Q: What is the starting design, and how does it sit on its target?

A: It is a 67-residue minibinder with no reliable predicted position on its target, a bacterial sequence described as a phage envelope protein. All structures and binding effects here are computed, not measured.

Target: MFTLSDINTAHGKVKTGADFPQYVQDLISLGVLSYEVFVADGHTTYFGAKSYTVADSAKHTALTIAGRYASDDFVTALKAHQRGDTDYPRFLSDCANSGVHKWVMDLQKLTCSYYDIGGNEVWTERIAEGDR

Starting binder: NIIKEIRKKLKRLIKEFKKSPVAFMFYHPALRYLLRDLASKAKTPEERREAEKEFRELVEEVIEELQ

The two are predicted to dock like this:
Amino acid sequence: MFTLSDINTAHGKVKTGADFPQYVQDLISLGVLSYEVFVADGHTTYFGAKSYTVADSAKHTALTIAGRYASDDFVTALKAHQRGDTDYPRFLSDCANSGVHKWVMDLQKLTCSYYDIGGNEVWTERIAEGDR
Amino acid sequence: NIIKEIRKKLKRLIKEFKKSPVAFMFYHPALRYLLRDLASKAKTPEERREAEKEFRELVEEVIEELQ
């Protein structure tokens, strides 16, 4: 079963953004099926087979998540971040203000799905498979 | 100029993903948009290939600078 140390080792191999496809493959090889990122504090939970989980610690002080999902605000923020117009802390703040609680990277389907505080899937998209 | 602006954005992106693996997933879309900026005036397939080569070289230079 994989550990946070195994995951940290895989991340330590990343030298550039071009290494993202390899990072994904390394996580898959470790047995990671998916992971969730929580907007409020940035912590991540990794999921494996047979309900195995390991959680990484909070990465920042808590953000307050808006109680109502604002679709136009979220989509605008997501596209701006995907264009590189905002940094990651700004994207997290925009997610919080638009009511997004977490997102889930599914490494088998290669999708990223976003959820509000009620657990509703409010947006999903396919992840690019890197350069090939 | 456009090269200087792209270099500045690349430095920010590369530093950011090293700090947070989960932010790393947004790196690929941002690279595509920066390449589109660099290649905005390419009108032929050959000019496009030259812009892509220039972009790859720029990324490599920034990575080496930040090591």
């Amino acid at each position: 079963m994989f550990t946070l140390s195994d995951i940290n080792t895989a991340h330590g191999k990343v030298k550039t953004g071009a290494d993202f496809p390899q990072y994904v493959q390394d996580l898959i090889s470790l047995g990671v099926l998916s992971y969730e990122v929580f907007v409020a504090d940035g912590h991540t939970t990794y999921f494996g087979a047979k309900s195995y989980t390991v959680a990484d610690s909070a990465k920042h002080t808590a953000l307050t998540i808006a109680g109502r999902y604002a679709s136009d605000d979220f989509v605008t923020a997501l596209k701006a971040h995907q264009r590189g117009d905002t940094d990651y802390p700004r994207f997290l703040s925009d997610c919080a203000n638009s009511g997004v609680h977490k997102w889930v990277m599914d490494l088998q389907k290669l999708t990223c799905s976003y959820y509000d505080i009620g657990g509703n899937e409010v947006w999903t998209e396919r992840i690019a498979e890197g350069d090939r | 100029n456009i090269i200087k602006e792209i270099r500045k954005k690349l430095k920010r992106l590369i530093k950011e993903f090293k700090k947070s693996p989960v932010a790393f997933m947004f790196y690929h879309p941002a690279l595509r948009y920066l390449l589109r900026d660099l290649a905005s005036k390419a009108k032929t397939p050959e000019e496009r290939r030259e812009a892509e080569k220039e972009f790859r070289e720029l990324v490599e230079e920034v990575i080496e600078e930040l090591q």

Q: Does the V22D mutant hold onto the target as well as the start?

A: Yes, and even better, by prediction. The binder now settles, with Asp22 on its second helix touching target Val37, Lys59 and Tyr88. It hydrogen-bonds to that tyrosine, which valine's side chain cannot do. This becomes the baseline.

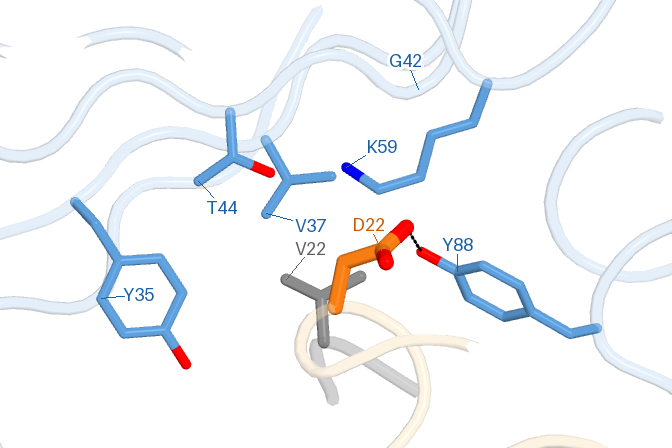
V22D near target Val37, Lys59 and Tyr88, with the old side chain gray, the new orange and target residues blue. Only one of the repeated predictions is pictured each time, with dashes for its possible hydrogen bonds; only those that persist from model to model count as bonds in the text.

Q: Is A23E beneficial, detrimental or neutral?

A: Detrimental, as modelled. Binder Ala23 rests on target Tyr88, and glutamate leaves no dependable pose, perhaps being too long or too charged here. The baseline stays.

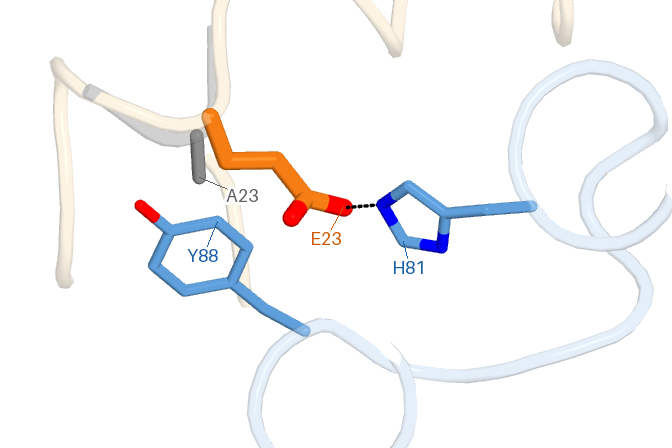
A23E beside target His81 and Tyr88.

Q: Does Y27K make this a weaker binder?

A: Yes, much weaker in prediction, with no settled pose. Binder Tyr27 has no consistent target contact, so contacts don't explain the loss. The swap is dropped.

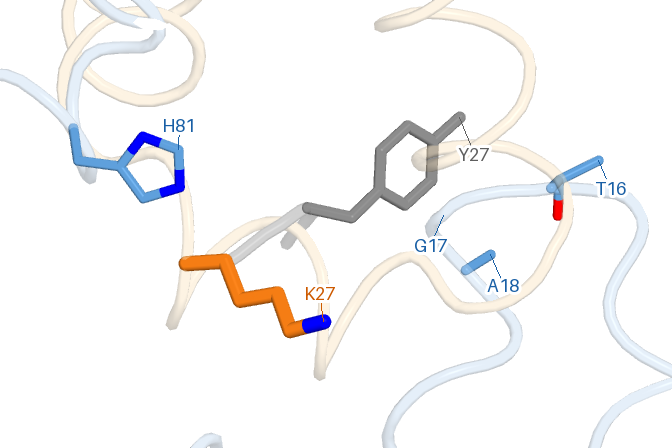
Y27K overlaid on the baseline pose, near target Thr16, Gly17 and Ala18.

Q: I can only afford improvements. Does S20D+D22Y+L31H qualify?

A: It doesn't; predicted binding falls and the pose becomes uncertain. Binder Ser20, in a loop, only grazes the target, and Leu31 has no steady partner. Replacing Asp22, with its bonds to target Tyr88, is a plausible but untested cause.

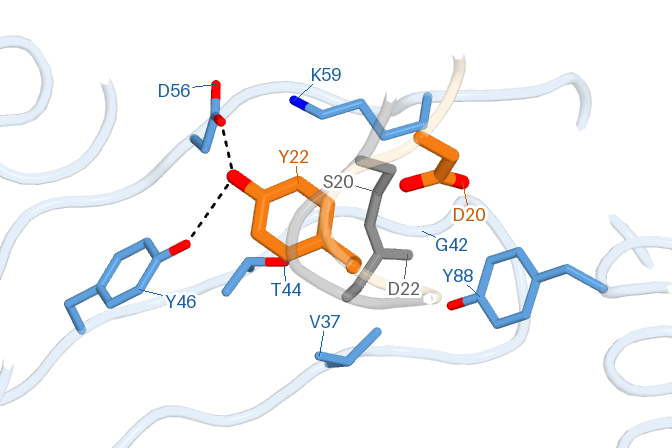
D22Y and S20D near target Val37, Lys59 and Tyr88.

Q: Does S20H+A23N+H28Y hold on as well as the baseline?

A: Yes, it is predicted to hold better. Binder Tyr28 keeps histidine's contact with target Phe20 and adds a hydrogen bond to its backbone. Asn23 still rests on target Tyr88, which His20 brushes, while Asp22's backbone bond moves to target Tyr35. No swap earns sole credit, and all three carry forward.

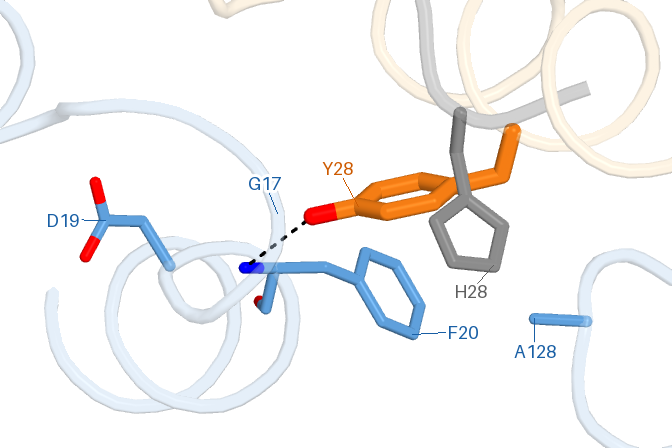
H28Y near target Gly17, Phe20 and Ala128.

Q: Which label fits E16L+M25F+A30G+Y33W?

A: Strongly detrimental in the model, with no reliable placement. In the baseline, binder Glu16 bonds to target Tyr88's backbone, Met25 lies against Tyr35, Met105 and Ile127, Ala30 shares a backbone bond with Gln82, and Tyr33 leans on Arg83. Leucine cannot make glutamate's bond and glycine may loosen the helix, but the causes are entangled.

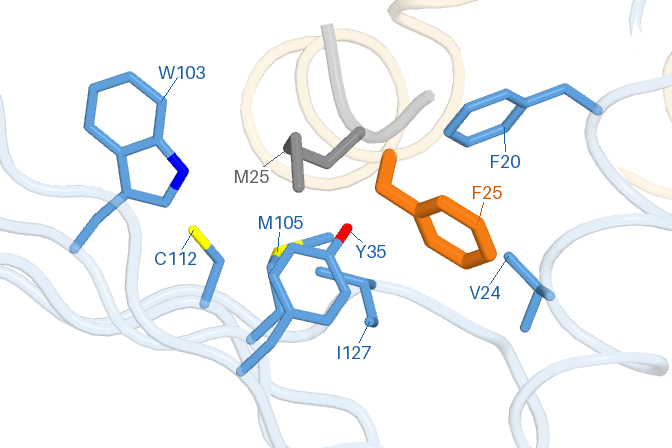
M25F among target Tyr35, Met105 and Ile127.

Q: Does N23S+F26L+Y27M weaken binding?

A: Yes, greatly, by prediction, and the pose is lost. Binder Asn23 touches target Tyr88 and Tyr27 skims Thr16 and Gly17, while Phe26 nestles among Leu78, His81, Phe91 and Trp103. Shrinking that enclosed ring seems the likeliest cause.

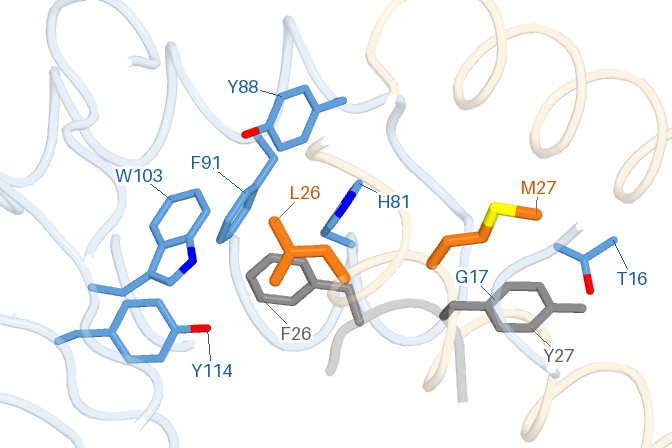
F26L and Y27M near target Thr16, Gly17, Phe91 and Trp103.

Q: Would F26L alone earn a place in my budget?

A: No, predicted binding drops sharply. Binder Leu26 still meets target His81, Phe91 and Trp103 but misses Leu78, and binder Pro21 and Asp22 lose contacts too. This largely aromatic pocket apparently needs the bigger, flat ring, so Phe26 stays.

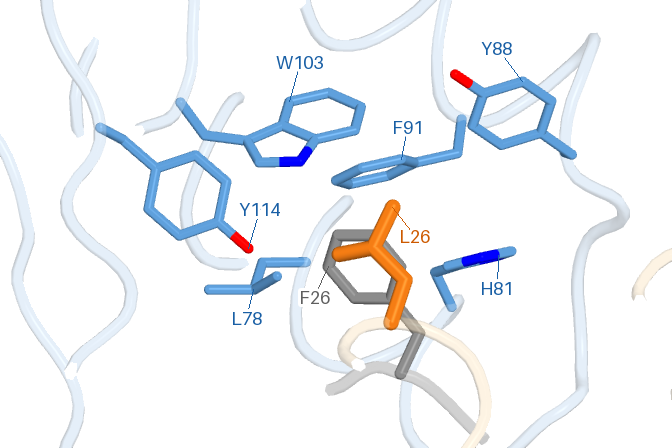
F26L among target Leu78, His81, Phe91 and Trp103.

Q: Does R12I+I14W+P21G keep its grip?

A: No, it is expected to hold far less well, and finds no clear pose. Binder Arg12 bonds to target Gly84's backbone, Ile14 touches Thr16, and Pro21 meets His11, Val14 and Tyr23. The lost bond, tryptophan's bulk or glycine's flexibility could each contribute.

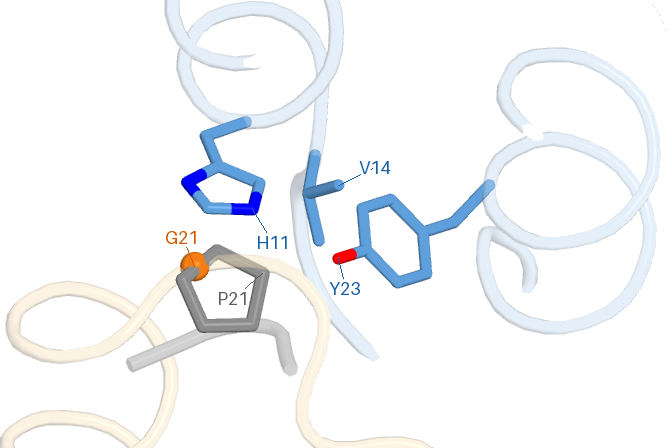
P21G overlaid on the baseline pose, near target His11, Val14 and Tyr23.

Q: How would you label R12Y+R32E?

A: Heavily detrimental, as computed, with uncertain placement. Binder Arg12 bonds to target Gly84, while Arg32 just reaches Ala128. Removing both positive charges may suit this surface poorly, given nearby target aspartates such as Asp87.

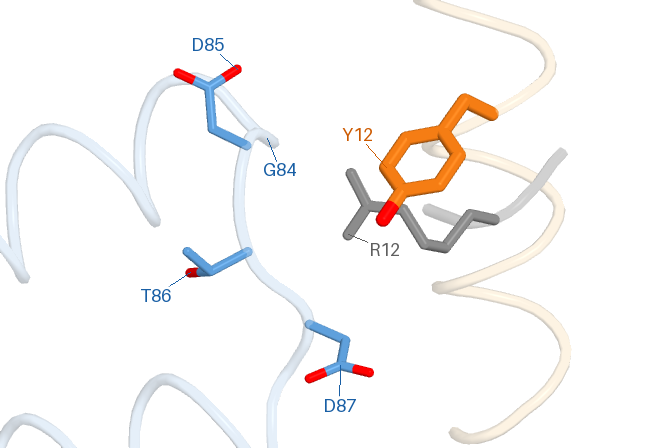
R12Y overlaid on the baseline pose, near target Gly84, Asp85 and Asp87.

Q: Is I14T+E16L+F24Y+Y28E a weaker binder?

A: Yes, far weaker in prediction, with no firm pose. The swaps disturb binder Ile14's contact with target Thr16, and the bonds of Glu16 and Tyr28 to the backbones of Tyr88 and Phe20. Binder position 24 also gains a hydroxyl amid target Phe20, Tyr23, Val24, Met105 and Ile127, which may disfavor it.

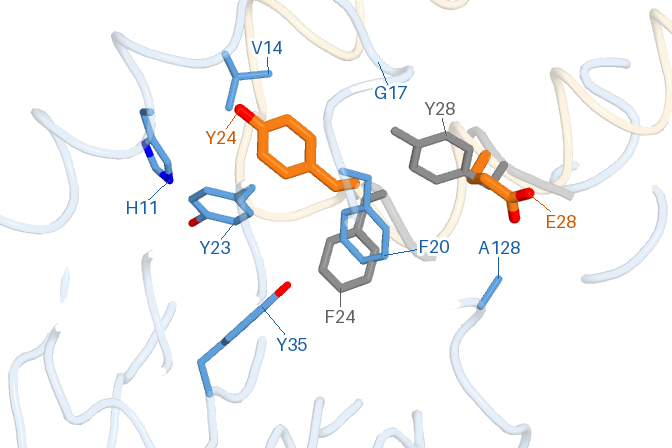
F24Y and Y28E near target Phe20, Tyr23 and Ala128.

Q: Does E16I+F24M qualify as an improvement?

A: It doesn't; modelled binding falls steeply and the pose is unresolved. Methionine keeps binder position 24 hydrophobic, but isoleucine cannot make Glu16's bond to target Tyr88. Position 16 may need a polar group, though the swap isn't isolated.

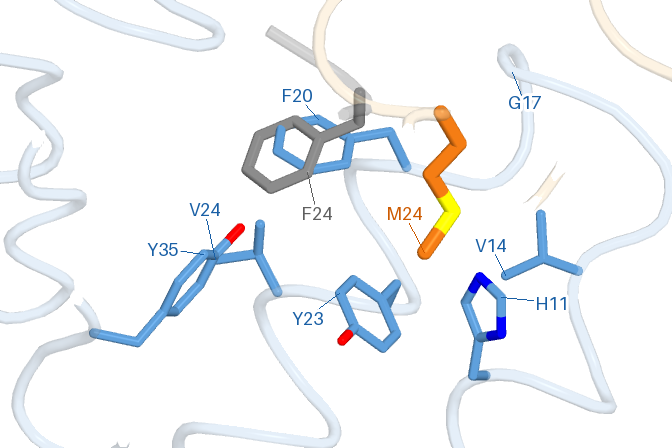
F24M near target Phe20, Tyr23 and Val24.

Q: Does F26P hold on as well?

A: No, far less well, by prediction, and it doesn't settle. Proline removes the binder's ring from the pocket at target Phe91 and Trp103 and may distort the helix.

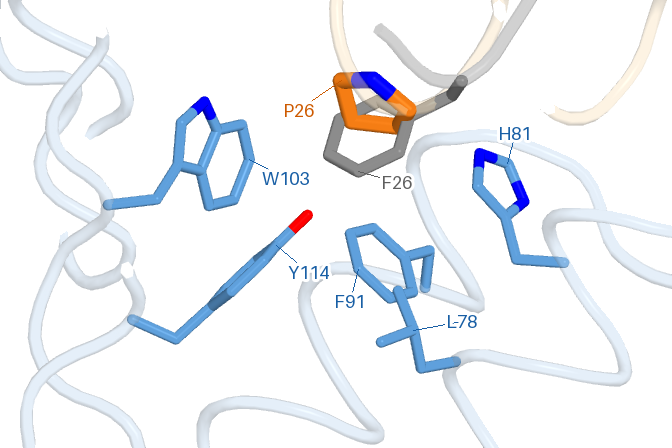
F26P among target Leu78, Phe91 and Trp103.

Q: Beneficial, detrimental or neutral for R12E+M25S+Y27T+I63M?

A: Very detrimental in the model, although a pose remains. Binder position 12 loses its bond to target Gly84, and Ser25 trades Tyr35, Met105 and Ile127 for Phe20. Thr27 grazes target Gly17, and Met63 adds Lys15 to its Thr16 contact. Binder Asn23 gains a bond to target His81, but Lys9 loses a salt bridge to Asp85. The baseline stays.

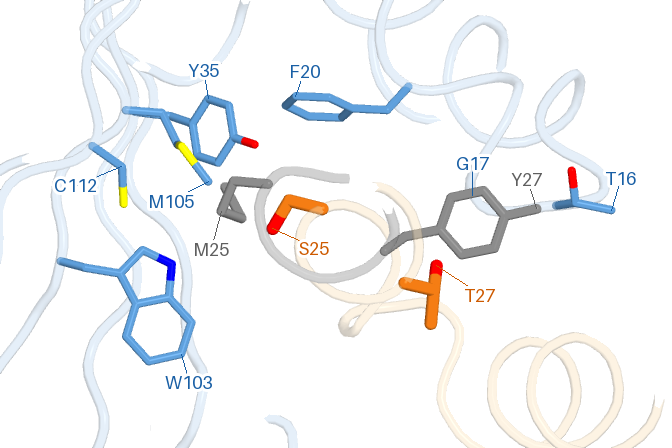
M25S and Y27T near target Gly17, Phe20 and Met105.

Q: Does F24I+M25P+Y27M+A30Q weaken the binder?

A: No, it is predicted to be stronger, in a shifted pose. Binder Ile24 keeps target Phe20 and Tyr23 while moving toward His11 and Val14. Pro25 meets target Phe20 and Met105, and Met27 rests on Thr16 and Gly17, which tyrosine only skimmed. Gln30's amide adds a bond to target His81's backbone, and Asp22 forms a salt bridge with Lys59. The gain belongs to the set, which becomes the baseline.

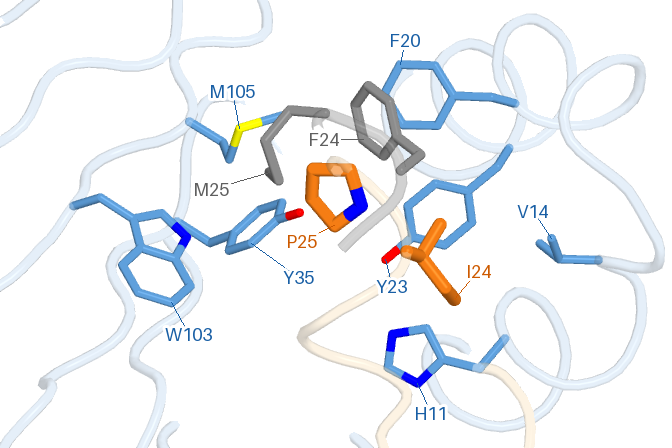
F24I and M25P near target Val14, Phe20, Tyr23 and Met105.

Q: Is E16D+L31T worth my budget?

A: It is; predicted binding rises, and both swaps are kept. Binder Thr31 replaces leucine's packing on target Thr16 and Gly17 with a hydrogen bond to Gly17's backbone, a natural use of its hydroxyl. Asp16 keeps glutamate's bond to target Tyr88 and still lies near like-charged Asp87. Binder Phe17, Pro21 and Phe26 also gain contacts.

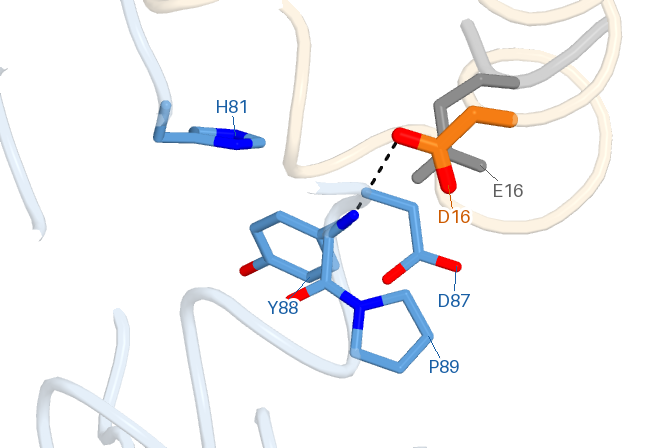
E16D beside target Asp87 and Tyr88.

Q: Does D16N+R32Y+V59L hold on as well as that baseline?

A: No, its predicted hold is far weaker, with no trustworthy pose. Asparagine removes binder Asp16's charge beside target Asp87, and Val59 only brushes Thr16. Tyrosine cannot keep Arg32's salt bridge to target Asp131, a plausible but unisolated cause.

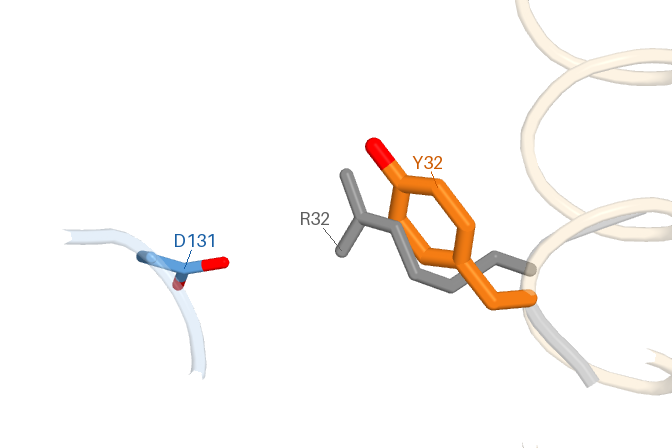
R32Y overlaid on the baseline pose, near target Asp131.

Q: Which design comes out best?

A: The one carrying E16D+S20H+V22D+A23N+F24I+M25P+Y27M+H28Y+A30Q+L31T. It is predicted to bind far better than the start, with a well-defined interface.

Final binder: NIIKEIRKKLKRLIKDFKKHPDNIPFMYPQTRYLLRDLASKAKTPEERREAEKEFRELVEEVIEELQ

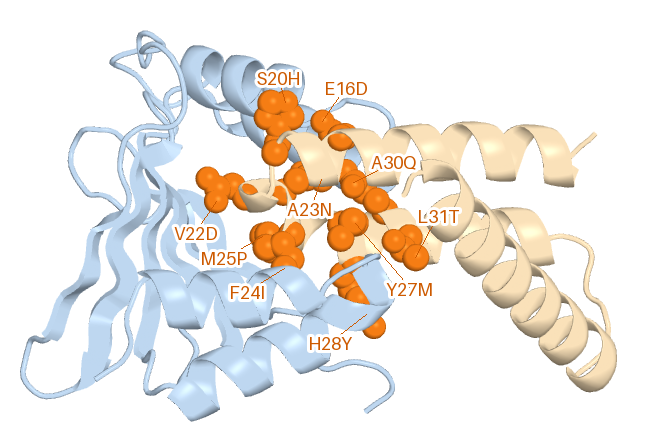
The final complex, with the target pale blue, the binder pale orange and changed side chains as orange spheres.

Q: What does this target want from a binder?

A: The predictions favor an interface built on the binder's second helix. Single swaps support Phe26 in the pocket of target Leu78, His81, Phe91 and Trp103, and Asp22 near Lys59 and Tyr88.

The remaining preferences rest on combined swaps and modelled contacts. Nonpolar Ile24 and Pro25, with aromatic Tyr28, cover target Phe20, while Met27 covers Thr16 and Gly17. Polar binder residues supply hydrogen bonds: Asp16 to target Tyr88, Asn23 and Gln30 to His81, and Thr31 to Gly17. Arg32 pairs with target Asp131.

The predictions most clearly disfavor leucine or proline at binder position 26, glutamate at 23 and lysine at 27. Mutants replacing either Arg12 or Arg32, or making position 16 hydrophobic, also fare poorly, though always alongside other swaps.